Q: The target is a nucleotidyltransferase from Bacillota.

Target sequence: MAEKLINGLSKNDFYKIINVFKSYGEIIEKVLLFGSRARGDFKATSDIDLAIIFRSNCEKIYDIKDQLSEQNIIYTIDVLDYDKISNLKLKKYIDIEGKIIFLTSPEGEVIDNMNKVKDKLEDLEKAIKKLNESLSRDPSLDDIVIDATIQRFEFTYELSWKLMKVYLTYNGSLEVTSPRRAIKEAFKDGIIHQGEKWLKMLEDRNRTSHTYDEEIALEIYQNIKNEYINLFNSLLAEMKARVE

Starting nanobody, numbered sequentially along the chain: QVQLQESGGGLVMTGGSLRLSCAVSGRISDDLVVAWFRQAPGKEREFVSGMFWDVDLTYSADSVKDRFTISRDKTKNTVYLQMNSLKPEDTAVYYCAAASDPGDALDFPDKGYDYWGQGTQVTVSS

A: All structures and outcomes here are model predictions, so experiments might show something different.

Q: What does the first step, Leu57Val in the binder's CDR2, do?

A: Leu57 rests against the target's Phe187, Gly195 and Leu199. With valine, predicted affinity is far lower, and the model finds no reliable binding arrangement. Valine is also hydrophobic, but probably too short to fill this patch. The starting design remains the incumbent.

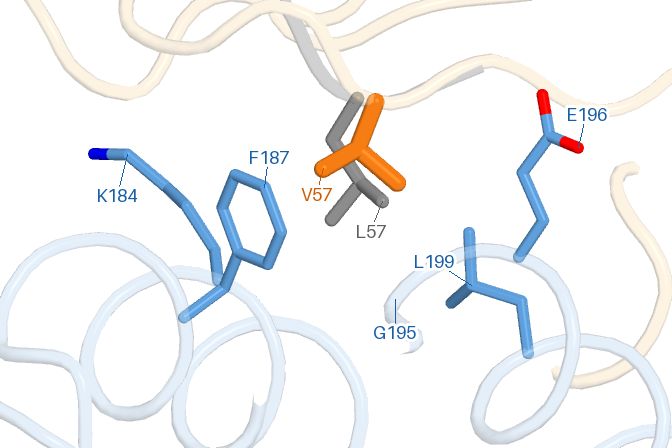
Leu57Val near the target's Phe187, Gly195 and Leu199, with the old side chain gray, the new one orange and target residues blue. The close-ups each come from a single predicted structure, whose polar contacts are dashed; some don't hold up in repeat predictions, and the text doesn't count them.

Q: What about Leu57Phe with Leu106His?

A: Besides Leu57, this replaces CDR3's Leu106, which only grazes the target's Asn206. The pair underperforms badly in silico, with no dependable placement. A rigid ring may fit poorly where leucine sat, though the histidine could also be responsible.

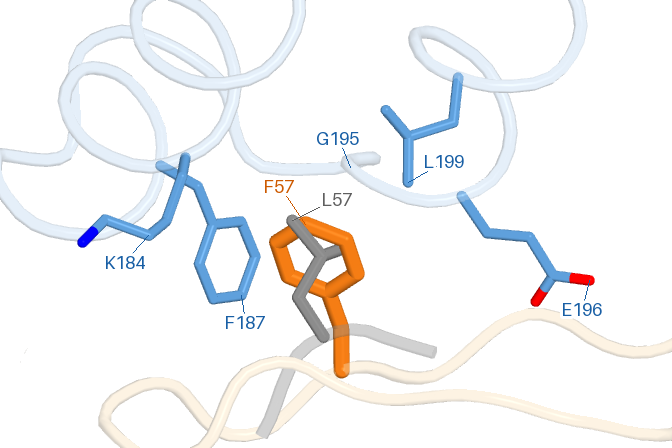
Leu57Phe beside the target's Phe187, Gly195 and Leu199.

Q: And Leu57Lys with Asp104Glu?

A: Leu57 covers its nonpolar patch, while Asp104 in CDR3 brushes the target's Thr177, Ser178 and Pro179. This variant is far less likely to bind, by the model, and its position is unresolved. Burying lysine's charge is a plausible cost, but the swaps cannot be separated.

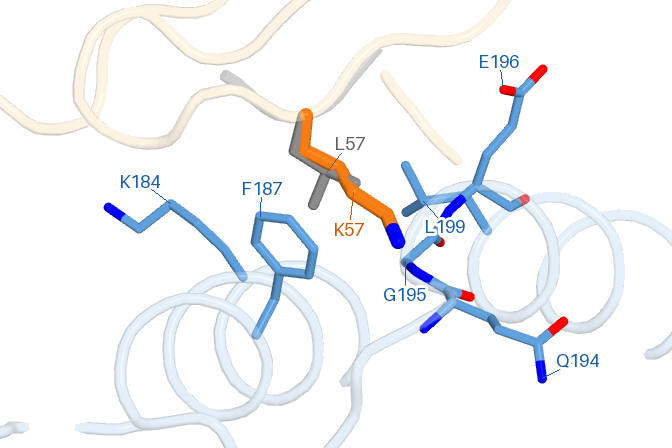
Leu57Lys with the target's Phe187, Glu196 and Leu199.

Q: How do Asp54Arg and Phe108Asp fare together?

A: Asp54 in CDR2 forms salt bridges with the target's Lys184 and Lys188, and Phe108 in CDR3 lies against its Arg180 and Leu199. The result is far inferior by the score, with no trustworthy complex. Arginine would face two positive charges and aspartate would remove a hydrophobic contact, so either could be at fault.

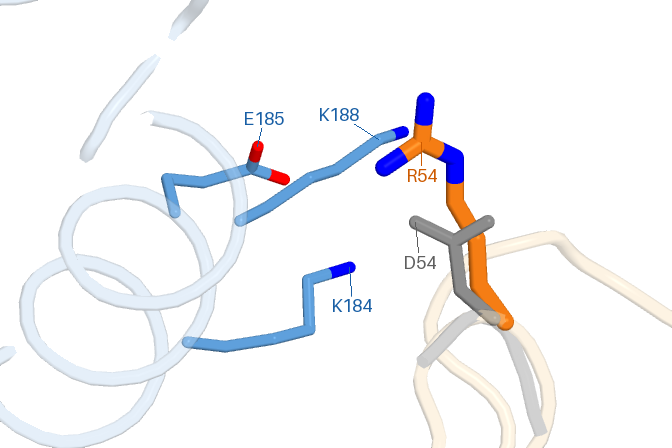
Asp54Arg near the target's Lys184, Glu185 and Lys188.

Q: What happens with Phe52Tyr?

A: Phe52 in CDR2 leans on the target's Arg180 and Lys184. Predicted affinity is about unchanged. Tyrosine keeps both contacts and adds hydrogen bonds to Arg180, including its backbone. Binder Leu106 gains contact with target Leu199 as Phe108 loses it, and binder Val55 leaves Lys184. Gains and losses may cancel, and the incumbent keeps phenylalanine.

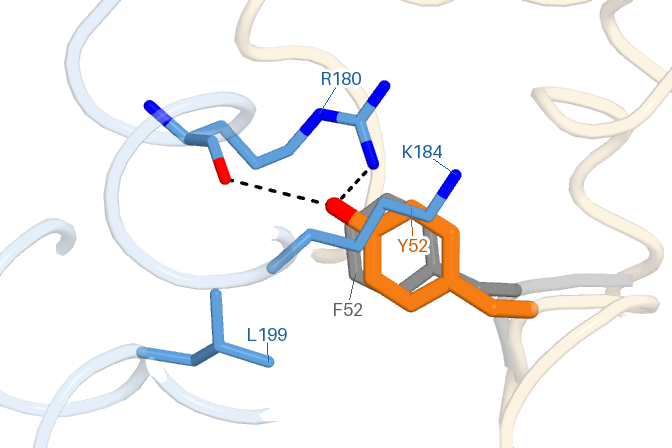
Phe52Tyr with the target's Arg180, Lys184 and Leu199.

Q: And Val55Trp, also in CDR2?

A: Val55 sits against the target's Lys184 and Lys188. Tryptophan is expected to reduce affinity sharply, and no convincing pose emerges. Its bulk probably exceeds the room beside those lysines.

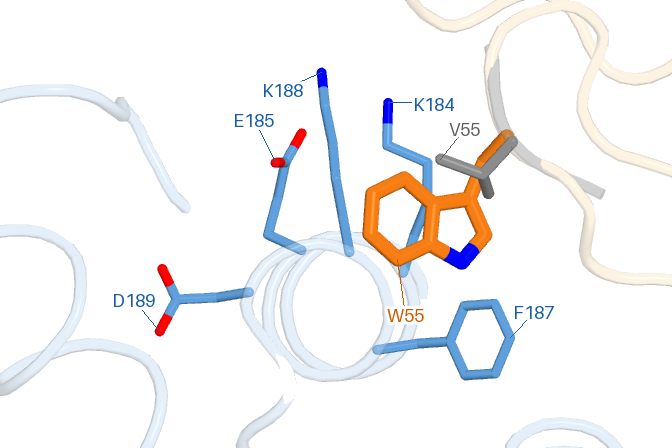
Val55Trp beside the target's Lys184, Phe187 and Lys188.

Q: What does Pro102Lys do in CDR3?

A: Pro102 touches the target's Arg180. The variant outperforms the incumbent by a wide margin in silico and replaces it. Lysine lies along target Arg181, which gains a salt bridge from binder Asp101, while binder Phe52 reaches target Leu199. Binder Asp31 loses its bridge to Lys184 but also escapes the like charge of Glu185. Lysine and arginine repel, so the benefit more likely comes from the long side chain's packing or a loop freed from proline.

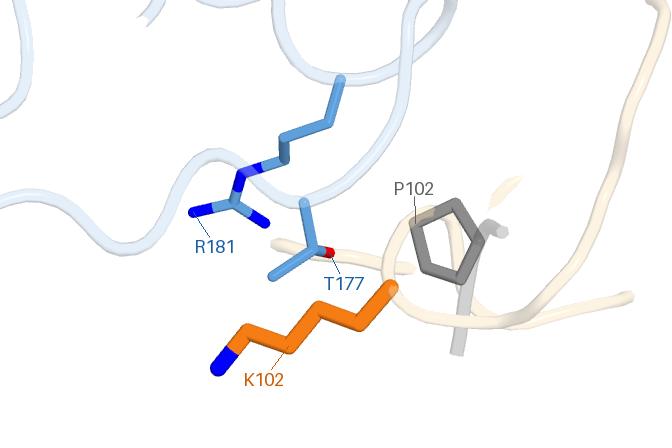
Pro102Lys near the target's Thr177 and Arg181.

Q: With Lys102 in place, what about Leu57Arg?

A: Leu57 now contacts the target's Glu196 as well as Phe187, Gly195 and Leu199. Arginine makes binding much less likely, by the model, which cannot settle on a pose. Any attraction to Glu196 apparently fails to repay the loss of a snug hydrophobic fit.

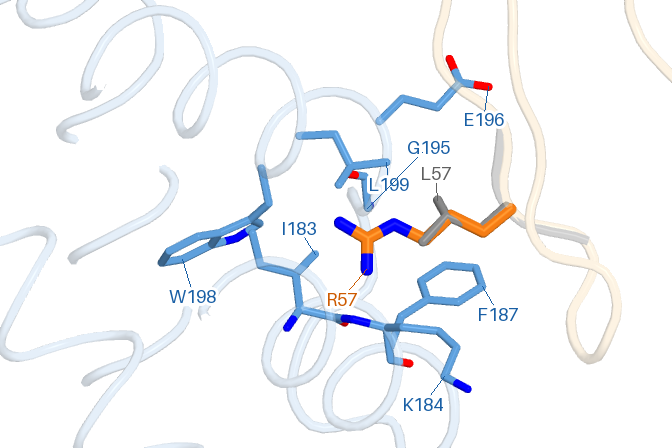
Leu57Arg among the target's Phe187, Gly195, Glu196 and Leu199.

Q: And Leu57Glu with Tyr113Lys?

A: Leu57 has those same four partners, and Tyr113 in CDR3 skims the target's Arg180. Predicted affinity is much lower, and the docking is uncertain. Each swap brings a charge near its like, at Glu196 and Arg180 respectively, so both may contribute.

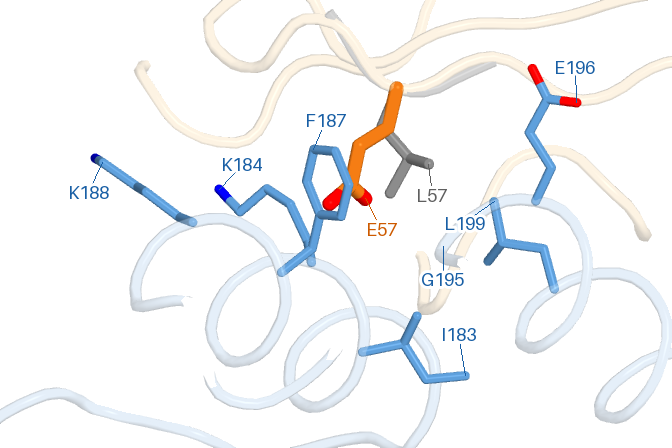
Leu57Glu with the target's Phe187, Glu196 and Leu199.

Q: What comes of Phe52Gly?

A: The ring of Phe52 spans the target's Arg180, Lys184 and Leu199. By the score, glycine is far inferior, and no reliable complex forms in the model. Removing the ring presumably leaves a gap that tyrosine, in the earlier step, still filled.

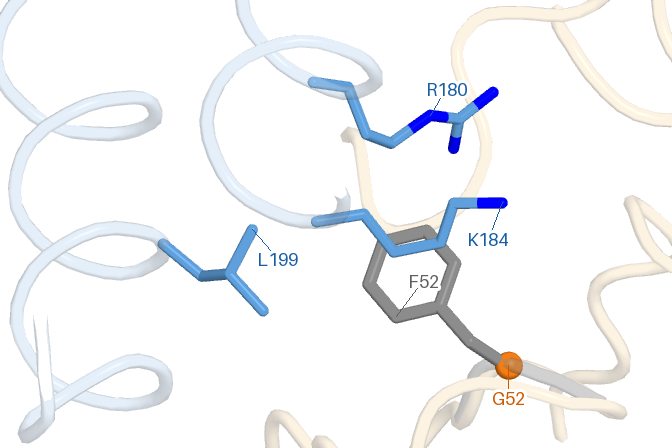
Phe52Gly near the target's Arg180, Lys184 and Leu199.

Q: How about Asp107Gln in CDR3?

A: In the incumbent, Asp107 touches and hydrogen-bonds to the target's Asn206. The swap is expected to reduce affinity. Glutamine finds no lasting partner, and binder Lys102 loses contact with target Arg181, suggesting that the longer side chain unsettles the loop.

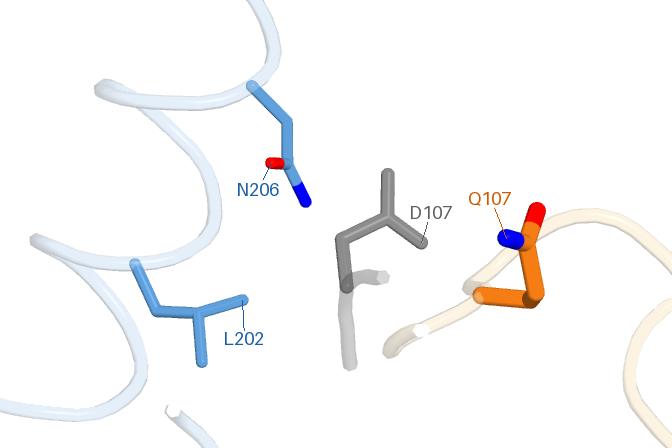
Asp107Gln beside the target's Leu202 and Asn206.

Q: And Phe52Val with Phe108Ile?

A: Phe52 covers the target's Arg180, Lys184 and Leu199, whereas Phe108 now has no consistent target contact. The pair heavily underperforms in silico, leaving the pose in doubt. Given the glycine result, losing the ring at 52 is the likelier cause, though this step does not isolate it.

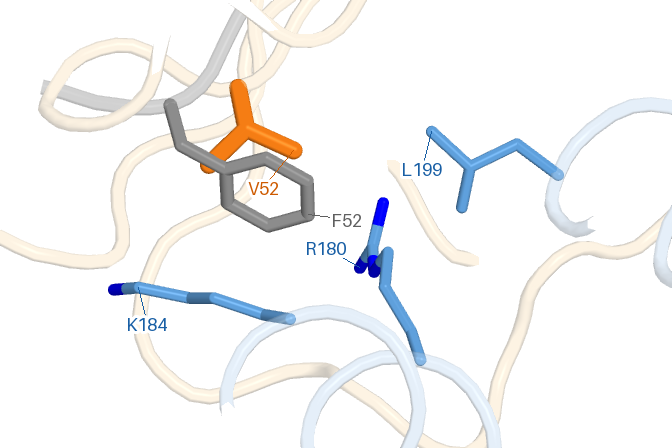
Phe52Val with the target's Arg180, Lys184 and Leu199.

Q: What does Leu106Phe do?

A: Leu106 only lightly meets the target's Leu202 and Asn206. Predicted affinity is higher, making this the incumbent. Phenylalanine settles against target Arg180 and hydrogen-bonds to it through the backbone, while binder Asp30 gains a backbone hydrogen bond to Lys184. A flat ring probably suits arginine's broad side chain better than leucine does.

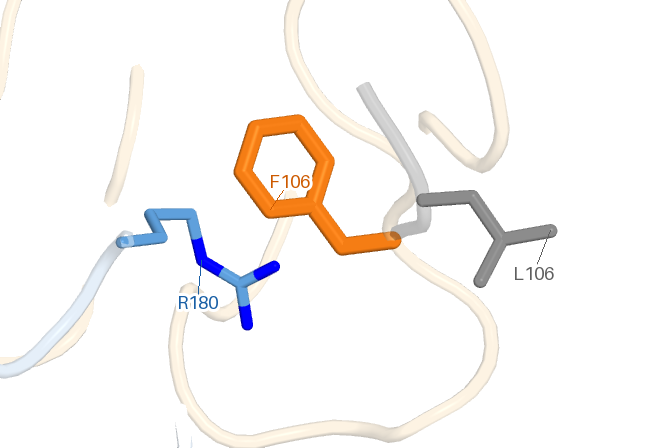
Leu106Phe next to the target's Arg180.

Q: From there, what about Lys102Gly?

A: Lys102 runs along the target's Arg181. With glycine, the design is far less likely to bind, by the model. Position 102 now just grazes Arg180, binder Asp101 loses a salt bridge to Lys184, and Phe106 loses its hydrogen bond. Flexibility alone therefore seems not to explain lysine's advantage over proline; a side chain reaching Arg181 appears to matter.

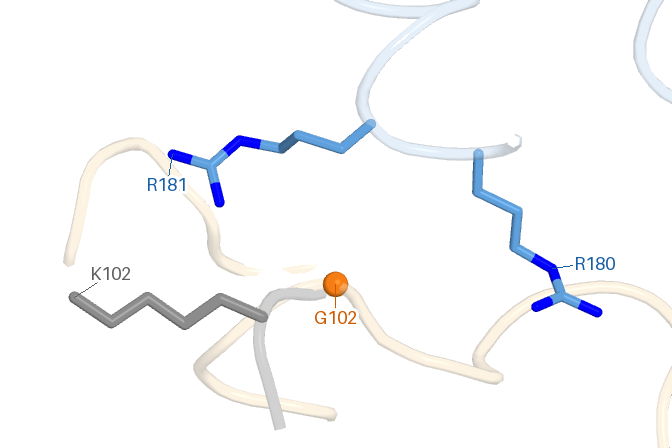
Lys102Gly near the target's Arg180 and Arg181.

Q: And Lys102Glu with Asp107Thr?

A: Lys102 contacts the target's Arg181, while Asp107 has no stable partner in this incumbent. The combination is superior by the score and is carried forward. Glutamate still lies along Arg181, adding a salt bridge to it and hydrogen bonds to target Thr177, Ser178 and Arg180. Threonine touches and hydrogen-bonds to target Glu203. Binder Ser100 and Asp101 gain backbone hydrogen bonds, although Asp62 loses its bridge to target Lys200 and Asp30 and Phe106 each lose a hydrogen bond. Both swaps plausibly improve the charge match, so neither gets sole credit.

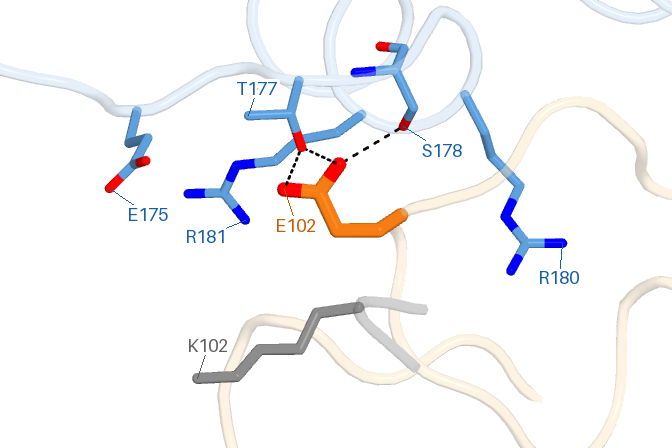
Lys102Glu with the target's Thr177, Ser178, Arg180 and Arg181.

Q: What about Phe52Leu with Thr107Met?

A: Phe52 holds its three contacts, and Thr107 bonds to the target's Glu203 through side chain and backbone. These swaps are expected to reduce affinity greatly, and the model offers no firm placement. One removes the ring and the other a hydroxyl, and either loss could explain it.

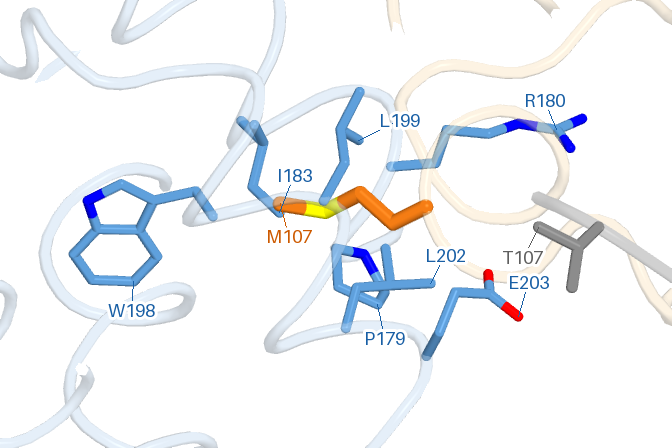
Thr107Met near the target's Leu199, Leu202 and Glu203.

Q: And Ser100Ile with Phe108Tyr, both in CDR3?

A: Ser100 makes a backbone hydrogen bond to the target's Arg180, and Phe108 now rests on Asn206. The variant underperforms in silico, so the incumbent stands. Tyrosine keeps the Asn206 contact, but isoleucine has no steady partner, and binder Asp101 loses its salt bridges to Arg181 and Lys184. Bulk at 100 may displace the loop, though tyrosine cannot be cleared.

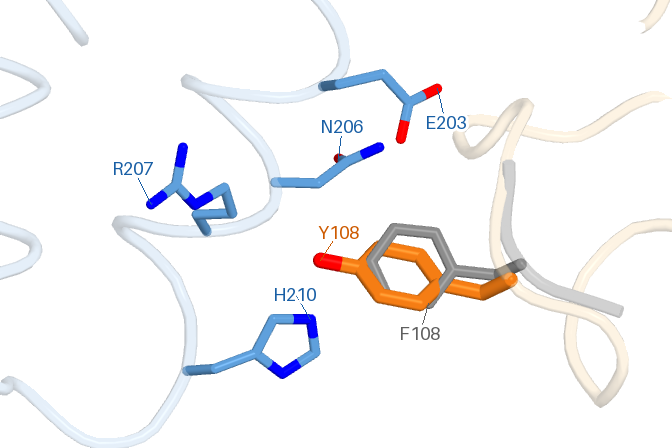
Phe108Tyr beside the target's Glu203, Asn206 and Arg207.

Q: Which design comes out best overall?

A: The one carrying Pro102Glu, Leu106Phe and Asp107Thr. It is far superior to the start by the score, with a confidently predicted interface.

Final sequence: QVQLQESGGGLVMTGGSLRLSCAVSGRISDDLVVAWFRQAPGKEREFVSGMFWDVDLTYSADSVKDRFTISRDKTKNTVYLQMNSLKPEDTAVYYCAAASDEGDAFTFPDKGYDYWGQGTQVTVSS

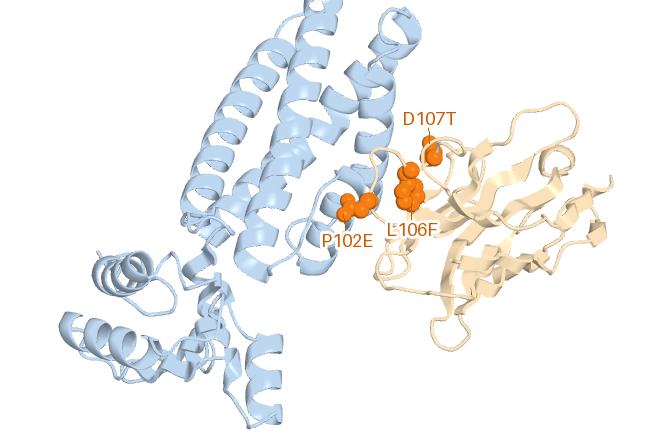
The final complex, with the target pale blue, the binder pale orange and side chains that differ from the start as orange spheres.

Q: What does this target want from a binder?

A: The predictions favor a close CDR2 fit against a largely helical surface. That means leucine at binder position 57 for the target's Phe187, Gly195 and Leu199, an aromatic ring at 52 across Arg180, Lys184 and Leu199, and compact valine at 55. Asp54 pairs with target Lys184 and Lys188, though it is never changed alone.

In CDR3, they favor Asp101 facing target Arg181 and Lys184, a long side chain at 102 reaching Arg181, and phenylalanine at 106 against Arg180. The best modelled combination has glutamate at 102 with threonine at 107, which bonds to target Glu203.

The predictions argue against shortening or charging 57, stripping the ring from 52, tryptophan at 55, glycine at 102 and glutamine at 107. On the weaker evidence of paired swaps, they also discourage positive charge at 54 and bulk at 100.